# Antibody Fv design against flagellar FliJ

The target is the bacterial flagellar protein FliJ: MRRLCLVEAGAVRASGLRKERTTVFKFSLESLLDHRTRQEEERQLELAEAKRLLAEEEKELKSILRREAANAAELTRTAGQARPAPMMGVLISLGEQLGKERREQEDNLHQAELRVVECREQLAQARKEKKMLEKLKDKQKELYLQSEARRETKHIEEAGRAAARARRDL

The starting Fv, with its heavy and light chains each numbered sequentially, is: VH: EVQLVESGGGLMRPGGSLKLSCAASGFTFSNYHMSWVRQTPEKRLEWVAYIYGKSGETYYADTEKGRFTISRDNAKNTLYLQLSSLKIEDTAMYYCVREYGTVYAMDYWGQGTSVTVSS VL: DIKMTQSPSSMYASLGERVTFTCKASQDIDDYLSWFQQRPGKSPKTLIYRNIVLADGVPSRFSGSGSGQDYSLTISSLEYEDMGVYFCLQYKKNSYTFGGGTKLELK

Structure prediction before any mutation:
């Protein structure tokens, strides 16, 4: 893969010259790519927190639903017995309060879901921006490697012609 | 009052294309996700596609991927379903359906618009 | 995909009778289940969501029960307007699956 330039360059560079400086590809926008990478990581953390909060709201709704079911069962059992009206009034009032709490929690859960969607969008945008720079980096590296290959080929051809000419004059 | 009114259905030949519309009113359209559900002549219900309210992110039933496109215009309070490469088995009543997150799937249904595909 | 099985495909009952519909999921759906009623010539109408919560305007004679993979809808005392087809829907995760429906007819 990218080590292929070492294999190609090794055949020519082993001819006695060392190019220790300026032979390594450097991406001109590496700082910006680093910044985009940090932005992506930040959006990932925000999405994870939004998902955690959503899970908390789901648990709360389940708790309310369990309490509503229990209250409804008790009300049904009590309606089948000769019991004082005040006991049934308490169960009816609790049922009304639980229904109100459920509707409120349903809205809380809906808002938490919308927040997760928002965070997912922001992460997708951050990933797109980072990918654009990654593609640019890959393209610049490809052009750099092509340029190095042309220079090596030209150098080999010049050395070959010089050697052939020297052999003919002796 | 929540209202969902579908339109755009009709008689089509196989391979044809059709765009269904659903006019929504009585609620803040962009706060709700939306779905299309169809009912076959055998009366089976099949979910077709889902679109998020604000983000516009879309999901499709596996059998419909690539042929149908769900979209929305939040400024016009309108949901769309673009049907392409129609097949005889796409014959159905198509319903516009409102989604209330994961709490309450499909809380309101429209009246439906009929699509018939025959040669 | 989570498969939803409703049986029987049709049933007969008399006015005032207690009627129970069943719906079985191929895996645990954690009470993410809705019931719908479709009267002849009408669009479906939601009766119950989240297994146990009555939708607005639905009579208290309807109730949901069950958990995990096995769910039921009960009409405590059948009324004439309850005739129609009843569907269940699982909505756990982002994949929706309907049952095949049960048609309720008057004896």
């Amino acid at each position: 893969m990218r080590r292929l330039c070492l294999v190609e360059a090794g055949a020519v560079r082993a001819s006695g010259l060392r190019k220790e400086r300026t032979t390594v590809f450097k991406f001109s926008l590496e700082s910006l790519l680093d910044h985009r990478t940090r932005q992506e990581e930040e959006r990932q953390l925000e999405l994870a927190e939004a998902k955690r909060l959503l899970a908390e709201e789901e648990k709360e709704l389940k708790s309310i639903l369990r309490r509503e079911a229990a209250n409804a069962a008790e009300l049904t059992r009590t309606a089948g017995q000769a019991r004082p009206a005040p006991m049934m009034g308490v169960l009816i009032s609790l049922g009304e309060q639980l229904g109100k709490e459920r509707r409120e929690q349903e809205d809380n859960l809906h808002q938490a879901e919308l927040r997760v969607v928002e965070c997912r969008e922001q992460l997708a945008q951050a990933r797109k921006e980072k990918k654009m720079l990654e593609k640019l980096k890959d393209k610049q590296k490809e052009l750099y490697l092509q340029s190095e290959a042309r220079r090596e080929t030209k150098h080999i051809e010049e050395a070959g012609r010089a050697a052939a000419r020297a052999r003919r004059d002796l | 009052e929540v209202q969902l009114v579908e339109s755009g259905g009709g008689l089509m030949r196989p391979g044809g294309s059709l765009k269904l519309s659903c006019a929504a009113s009585g609620f803040t359209f962009s706060n709700y996700h939306m779905s299309w559900v169809r009912q076959t002549p055998e009366k089976r219900l099949e979910w077709v596609a889902y679109i998020y309210g604000k983000s516009g992110e879309t999901y499709y039933a596996d059998t419909e991927k690539g042929r149908f496109t769900i979209s929305r215009d939040n400024a016009k309070n309108t949901l769309y379903l673009q049907l392409s490469s129609l097949k005889i088995e796409d014959t159905a009543m198509y319903y516009c359906v409102r989604e209330y997150g994961t709490v309450y799937a499909m809380d309101y249904w429209g009246q439906g618009t009929s699509v018939t595909v025959s040669s | 995909d989570i498969k939803m099985t409703q049986s029987p495909s049709s049933m007969y009952a008399s006015l005032g009778e207690r009627v129970t519909f069943t719906c079985k999921a191929s895996q645990d759906i954690d009470d993410y289940l809705s019931w719908f009623q479709q009267r002849p010539g009408k669009s479906p109408k939601t009766l119950i969501y989240r297994n146990i919560v009555l939708a607005d305007g639905v009579p208290s004679r309807f109730s949901g029960s069950g958990s995990g993979q096995d769910y039921s809808l009960t009409i405590s005392s059948l009324e004439y307007e309850d005739m129609g087809v009843y569907f269940c829907l699982q909505y756990k995760k982002n994949s929706y699956t309907f049952g095949g429906g049960t048609k309720l007819e008057l004896k």

All structures and binding outcomes here come from computer prediction, and none is measured in an experiment.

## Light Y49K/R50G

Q: What happens when the starting design takes light Y49K/R50G?

A: The pair is predicted to be deleterious. In the parent sequence, the framework residue light Y49 hydrogen-bonds to target R102 and E106 and rests against E106. Light R50, in CDR-L2, lies against target L65, near the similarly charged K62. The mutant cannot be placed reliably on the target. Losing the ring and the arginine's long side chain may outweigh any relief of repulsion, though the swaps cannot be judged separately.

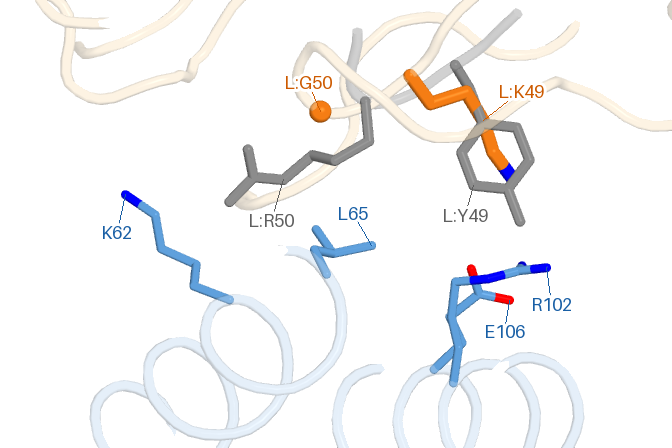
Light Y49K/R50G near target K62, L65, R102 and E106, with old side chains in gray, new ones in orange and target residues in blue. Each close-up shows one of several predicted models, with close polar atoms joined by dashes; a bond that most other predictions lack is treated as absent in the text.

## Light V53Y

Q: How does a larger residue fare in CDR-L2, with light V53Y?

A: This swap is predicted to be strongly deleterious. Light V53 sits against target R102, and with tyrosine no dependable binding arrangement emerges. A plausible reading is that the spot accommodates a compact side chain but not a bulky ring. The starting design remains the parent sequence.

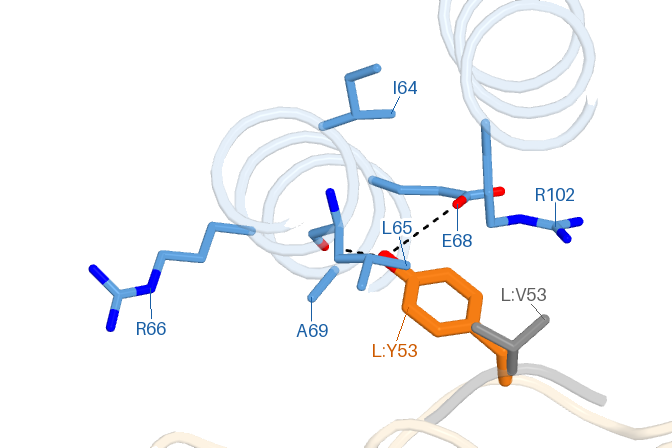
Light V53Y with target L65, A69, R102 and their neighbors.

## Heavy Y100I with light N94L

Q: What comes of combining heavy Y100I in CDR-H3 with light N94L in CDR-L3?

A: The combination is predicted to be beneficial and becomes the parent sequence. Heavy I100 lies against target H110, as the tyrosine did. Light position 94 has no lasting contact with the target before or after, and heavy V103 loses touch with target L61. These contacts do not explain the gain, and neither swap can claim it alone.

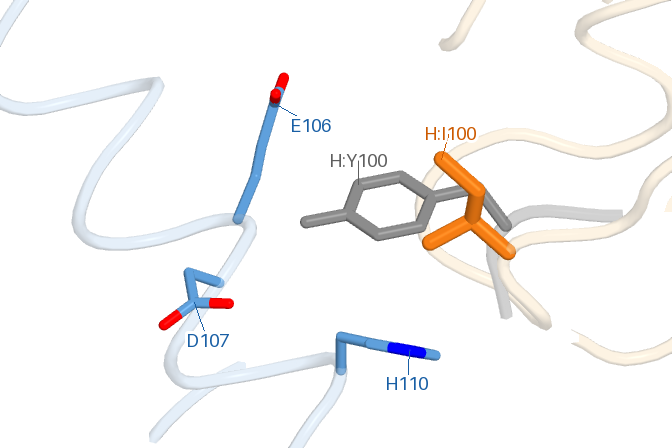
Heavy Y100I beside target E106, D107 and H110.

## Heavy T102V

Q: What does heavy T102V do in CDR-H3?

A: The prediction is a beneficial effect, and the swap is carried forward. Heavy T102 hydrogen-bonds to target E113 through both its side chain and its backbone. Valine has nearly the same shape, with a methyl in place of the hydroxyl. It keeps the backbone bond and nestles against target L109 and E113. That nonpolar contact appears to be worth more than the hydroxyl's bond, which has to compete with water.

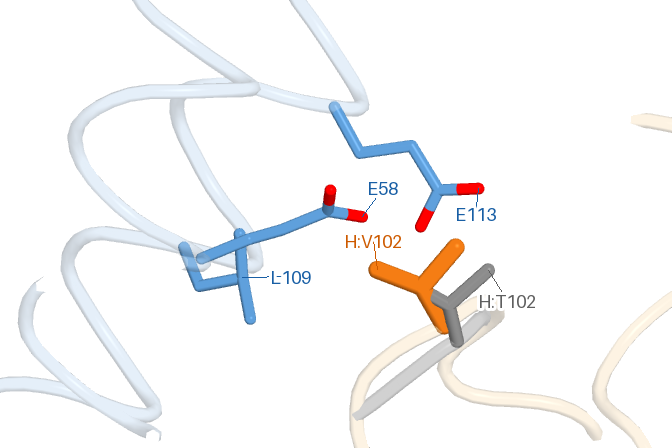
Heavy T102V with target E58, L109 and E113.

## Heavy Y52H/I100F

Q: How does the design respond to heavy Y52H/I100F?

A: A strongly deleterious effect is predicted. In the parent sequence, heavy Y52 in CDR-H2 covers target V117, and heavy I100 meets target H110. The mutant has no trustworthy placement. The smaller, more polar histidine may be a poor partner for valine. Position 100 has already held a ring in the starting design, which casts some suspicion on Y52H without isolating it.

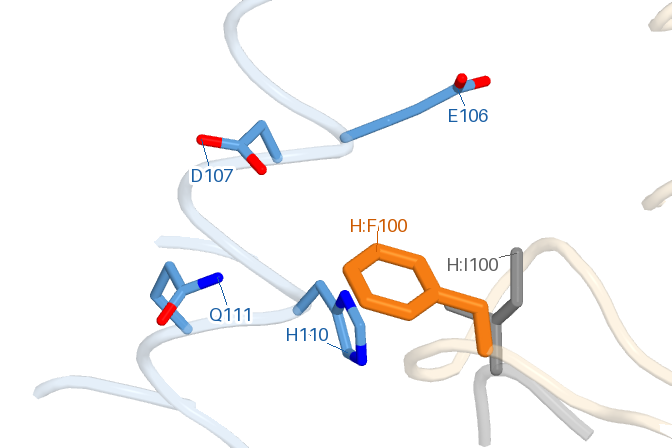
Heavy I100F, overlaid on the parent's pose, near target E106, D107, H110 and Q111.

## Heavy I100Y

Q: What if heavy I100Y restores the original tyrosine?

A: The reversal is predicted to be neutral, and the parent sequence keeps isoleucine. Either residue rests on target H110. Elsewhere, heavy N31 loses contact with target L114, and light R50 comes near the positive target K62. Isoleucine evidently has no clear advantage in this background, a further reason not to credit it with the earlier gain.

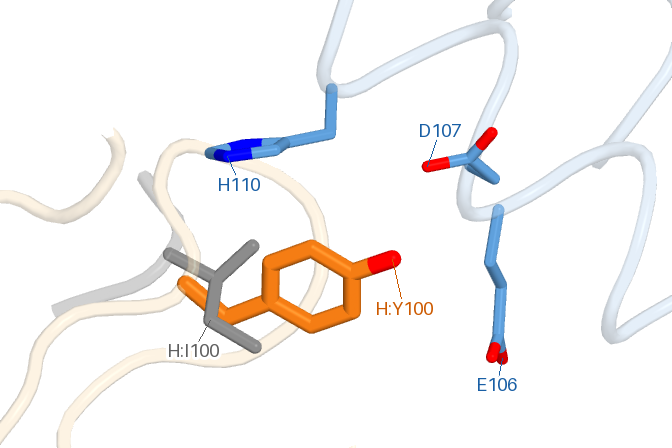
Heavy I100Y beside target E106, D107 and H110.

## Heavy G56S/E99S

Q: What is the effect of heavy G56S in CDR-H2 together with heavy E99S in CDR-H3?

A: This mutant is predicted to be beneficial, and both serines join the parent sequence. Neither original residue holds a steady contact with the target. Heavy S56 only grazes target E121, and heavy S99 stays out of contact.

The larger changes occur nearby. Heavy H33 gains a hydrogen bond to target E113, and heavy K54 settles against target L114 and E118, while heavy V103 leaves target H110. The swaps may adjust the loops, or removing a negative charge may ease the approach to this glutamate-rich helix. Their separate shares are unknown.

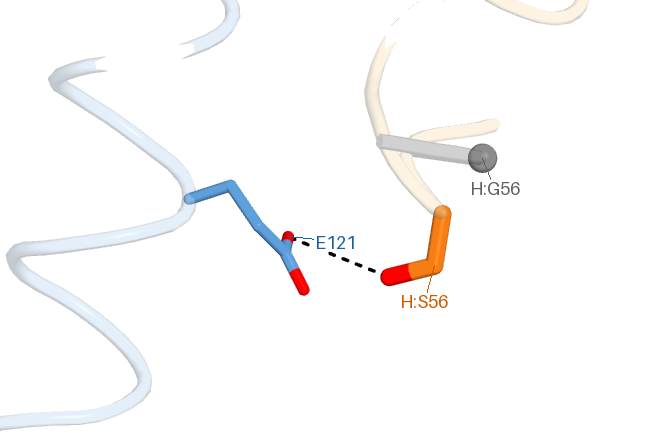
Heavy G56S next to target E121.

## Heavy I100D with light D30Y

Q: How do heavy I100D and light D30Y fare together?

A: Their net effect is predicted to be neutral, so neither is kept. Heavy D100 replaces nonpolar contact with target H110 by a hydrogen bond. In CDR-L1, light D30 forms a salt bridge with target K62, whereas tyrosine finds no stable partner. Meanwhile, light R50 gains a salt bridge with target E58, and heavy H33 presses against target E113. These gains may offset the lost bridge.

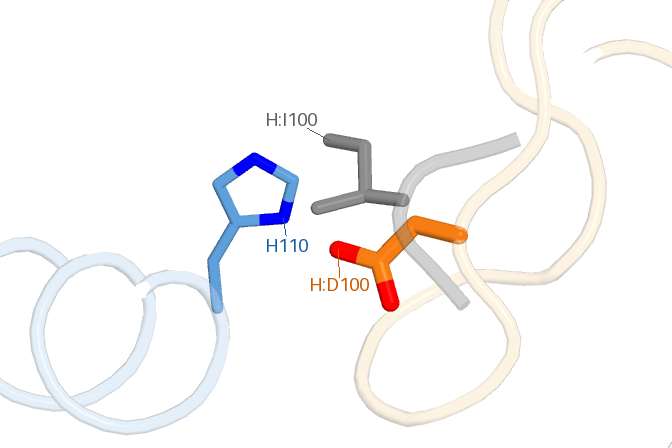
Heavy I100D next to target H110.

## Light D30Y/I52P

Q: What happens with light D30Y/I52P?

A: Here the prediction is strongly deleterious. The swaps remove the aspartate that pairs with target K62 and the CDR-L2 isoleucine that lies on target L65, and the mutant's position on the target becomes uncertain. Because D30Y was tolerated alongside heavy I100D, proline is the likelier cause: it restricts the backbone and may distort the loop. The different pairing leaves that an inference.

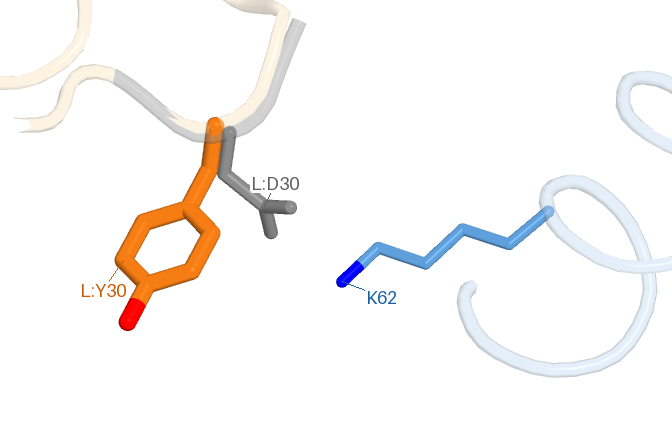
Light D30Y, overlaid on the parent's pose, near target K62.

## Light Y32W/V53I

Q: What follows from enlarging two residues with light Y32W/V53I?

A: The pair is predicted to be highly deleterious. Light Y32 in CDR-L1 hydrogen-bonds to target E58, and light V53 touches target R102, but the mutant yields no credible complex. Tryptophan lacks the hydroxyl and adds bulk, while isoleucine enlarges a position where tyrosine also fared badly. Crowding at either site could be responsible.

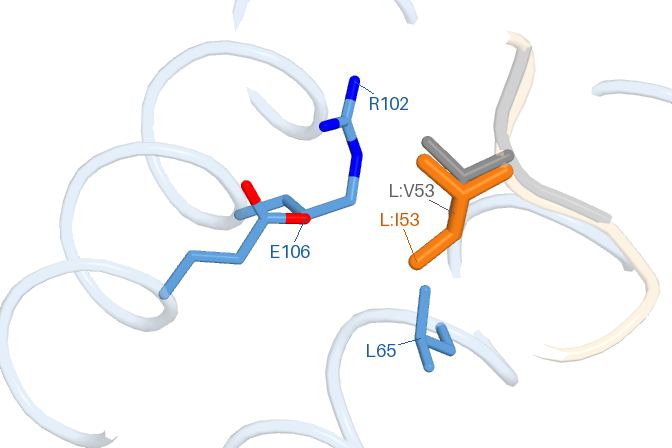
Light V53I, overlaid on the parent's pose, with target L65, R102 and E106.

## Heavy G101P with light D30F

Q: How does the Fv take heavy G101P plus light D30F?

A: The predicted effect is severely deleterious. Heavy G101 only brushes target E113, but it directly precedes V102, whose backbone bonds to that glutamate. Proline could prevent the CDR-H3 shape that glycine allows. Phenylalanine also removes light D30's charge pairing with target K62. With no reliable structure for the mutant, the two possibilities remain entangled.

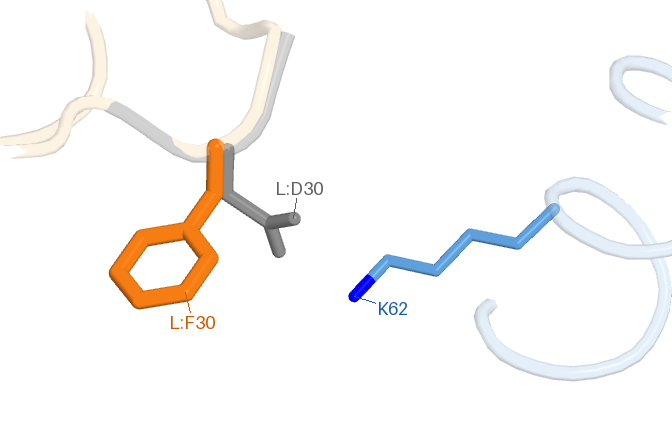
Light D30F, overlaid on the parent's pose, near target K62.

## Light Y49A

Q: What does the framework swap light Y49A do on its own?

A: It is predicted to be deleterious. Alanine is too short to replace the tyrosine's hydrogen bonds to target R102 and E106 or its packing against E106. Heavy Y104 picks up a hydrogen bond and close contact with E106, apparently without making up the loss. This single swap shows that a framework residue can contribute directly to predicted binding.

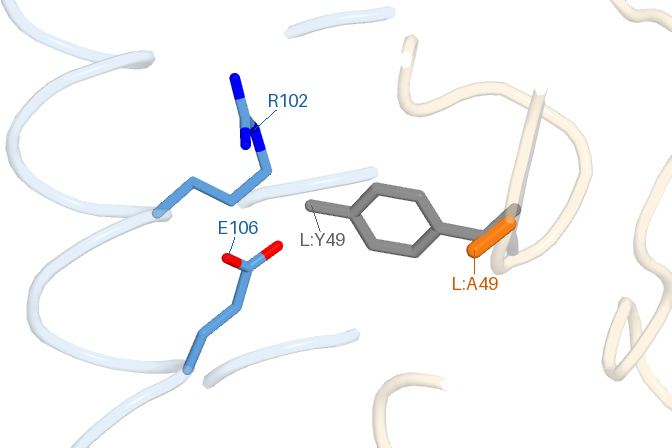
Light Y49A with target R102 and E106.

## Heavy E57D/V102K

Q: What is the result of heavy E57D/V102K?

A: A large deleterious change is predicted. In the parent sequence, heavy E57 in CDR-H2 lies along target R120 and forms a salt bridge with it, while heavy V102 fits against target L109 and E113. The mutant has no convincing placement. Aspartate keeps the charge but may lack the reach. Lysine could in principle pair with E113, yet may be too long and polar beside L109. Either swap could be the cause.

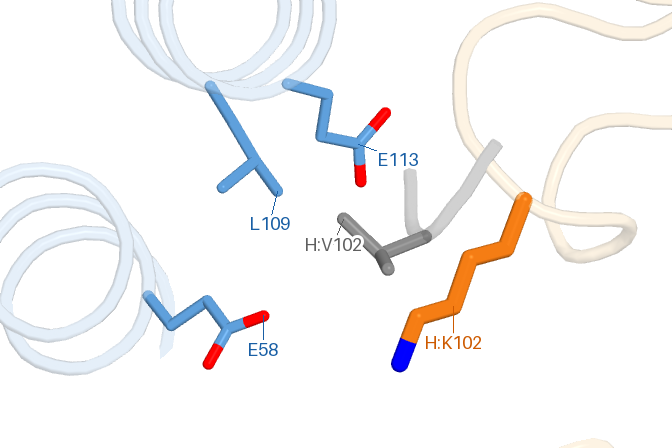
Heavy V102K with target E58, L109 and E113.

## Heavy V102T with light Y49W

Q: How does heavy V102T perform alongside light Y49W?

A: Together they are predicted to be deleterious. Heavy T102 only skims target E58 and E113, without valine's contact with L109 or its backbone bond. Light W49 still leans on target E106 but loses the hydrogen bonds to it and to R102. Heavy K54 also leaves target L114, and light Y32 loses its bond to target E58. Both swaps may contribute, in keeping with the single swaps at these positions.

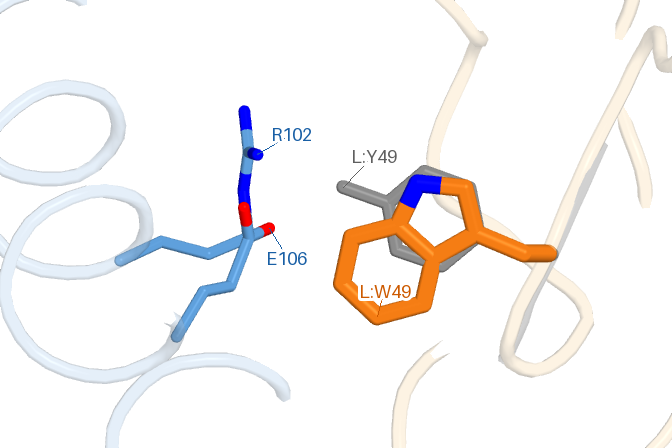
Light Y49W with target R102 and E106.

## Heavy S56I with light D30S

Q: What do heavy S56I and light D30S do in combination?

A: The outcome is predicted to be strongly deleterious, and the complex cannot be modelled with confidence. Isoleucine puts a branched, nonpolar group where serine lightly touches the charged target E121, and it may also strain CDR-H2. Light S30 cannot form the salt bridge to target K62. That bridge was dispensable in one earlier mutant, so its loss may not be the whole explanation.

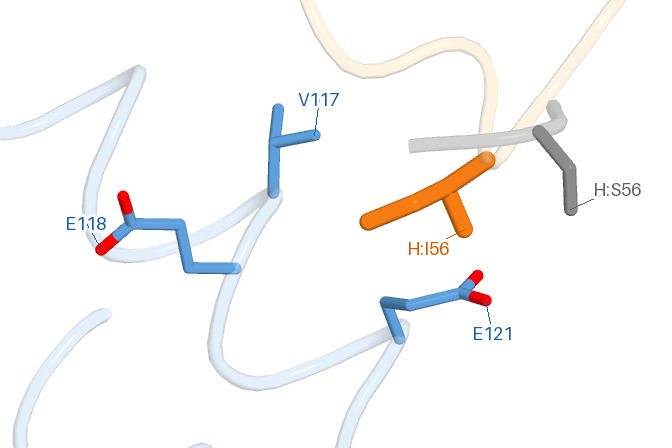
Heavy S56I, overlaid on the parent's pose, near target V117, E118 and E121.

## Light Y32L

Q: What changes with light Y32L?

A: The swap is predicted to be neutral and is not adopted. Leucine gives up the hydrogen bond to target E58 and makes no lasting contact of its own. Light R50 forms a salt bridge with E58 and rests against target L61, while light D30 comes close to the like-charged E58. The tyrosine's bond seems replaceable when a neighbor takes over its partner.

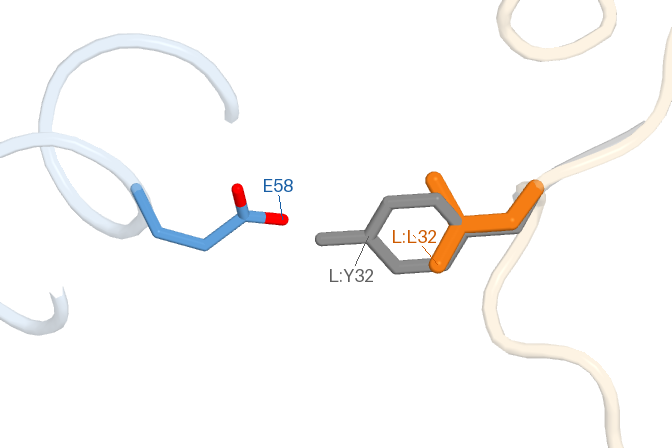
Light Y32L next to target E58.

## The resulting design

The best design carries heavy G56S/E99S/Y100I/T102V and light N94L. Its predicted binding is far better than that of the starting design, and its modelled interface is moderately confident.

Its sequence is: VH: EVQLVESGGGLMRPGGSLKLSCAASGFTFSNYHMSWVRQTPEKRLEWVAYIYGKSSETYYADTEKGRFTISRDNAKNTLYLQLSSLKIEDTAMYYCVRSIGVVYAMDYWGQGTSVTVSS VL: DIKMTQSPSSMYASLGERVTFTCKASQDIDDYLSWFQQRPGKSPKTLIYRNIVLADGVPSRFSGSGSGQDYSLTISSLEYEDMGVYFCLQYKKLSYTFGGGTKLELK

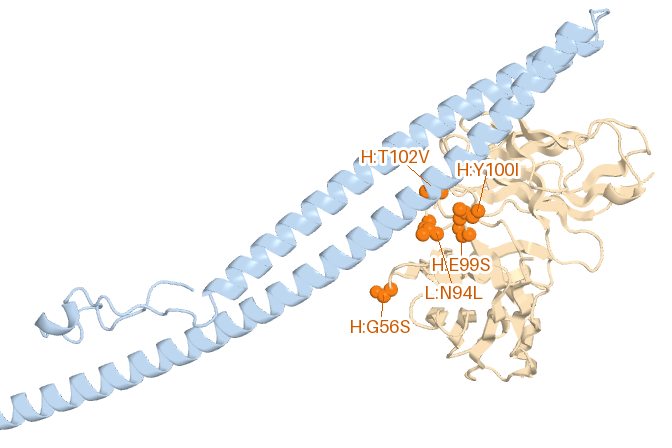
The final complex, with the target in pale blue, the binder in pale orange and side chains that differ from the start as orange spheres.

## What FliJ wants from a binder

The predictions favor a binder that spans two helical stretches of the target, E58 to A69 and R102 to E121. At the center, they favor a compact nonpolar residue at heavy 102, touching target L109 while its backbone bonds to E113. Heavy V103 adds contact with target E106 and L109, and heavy H33 bonds to E113. Heavy 100 is more permissive: isoleucine and tyrosine serve about equally against target H110, and aspartate is tolerated in one pairing.

In the light chain, the predictions favor tyrosine at 49, offering both a ring and a hydroxyl to the target's R102 and E106, and a small valine at 53 against R102. Light R50 and I52 cover target L65. The polar contacts from light D30 to target K62 and light Y32 to target E58 appear more negotiable, since each is lost in a neutral mutant where light R50 pairs with E58.

In CDR-H2, the favored design keeps heavy Y52 on target V117, heavy K54 on L114 and E118, and heavy E57 paired with R120. It also has serines at heavy 56 and 99, which help as a pair.

The clearest things to avoid are a bulky ring at light 53 and trimming light Y49 to alanine. The predictions also disfavor mutants with proline at heavy 101 or light 52, tryptophan at light 32 or 49, histidine at heavy 52, isoleucine at heavy 56, aspartate at heavy 57 or lysine at heavy 102, although each of these is seen only alongside another swap.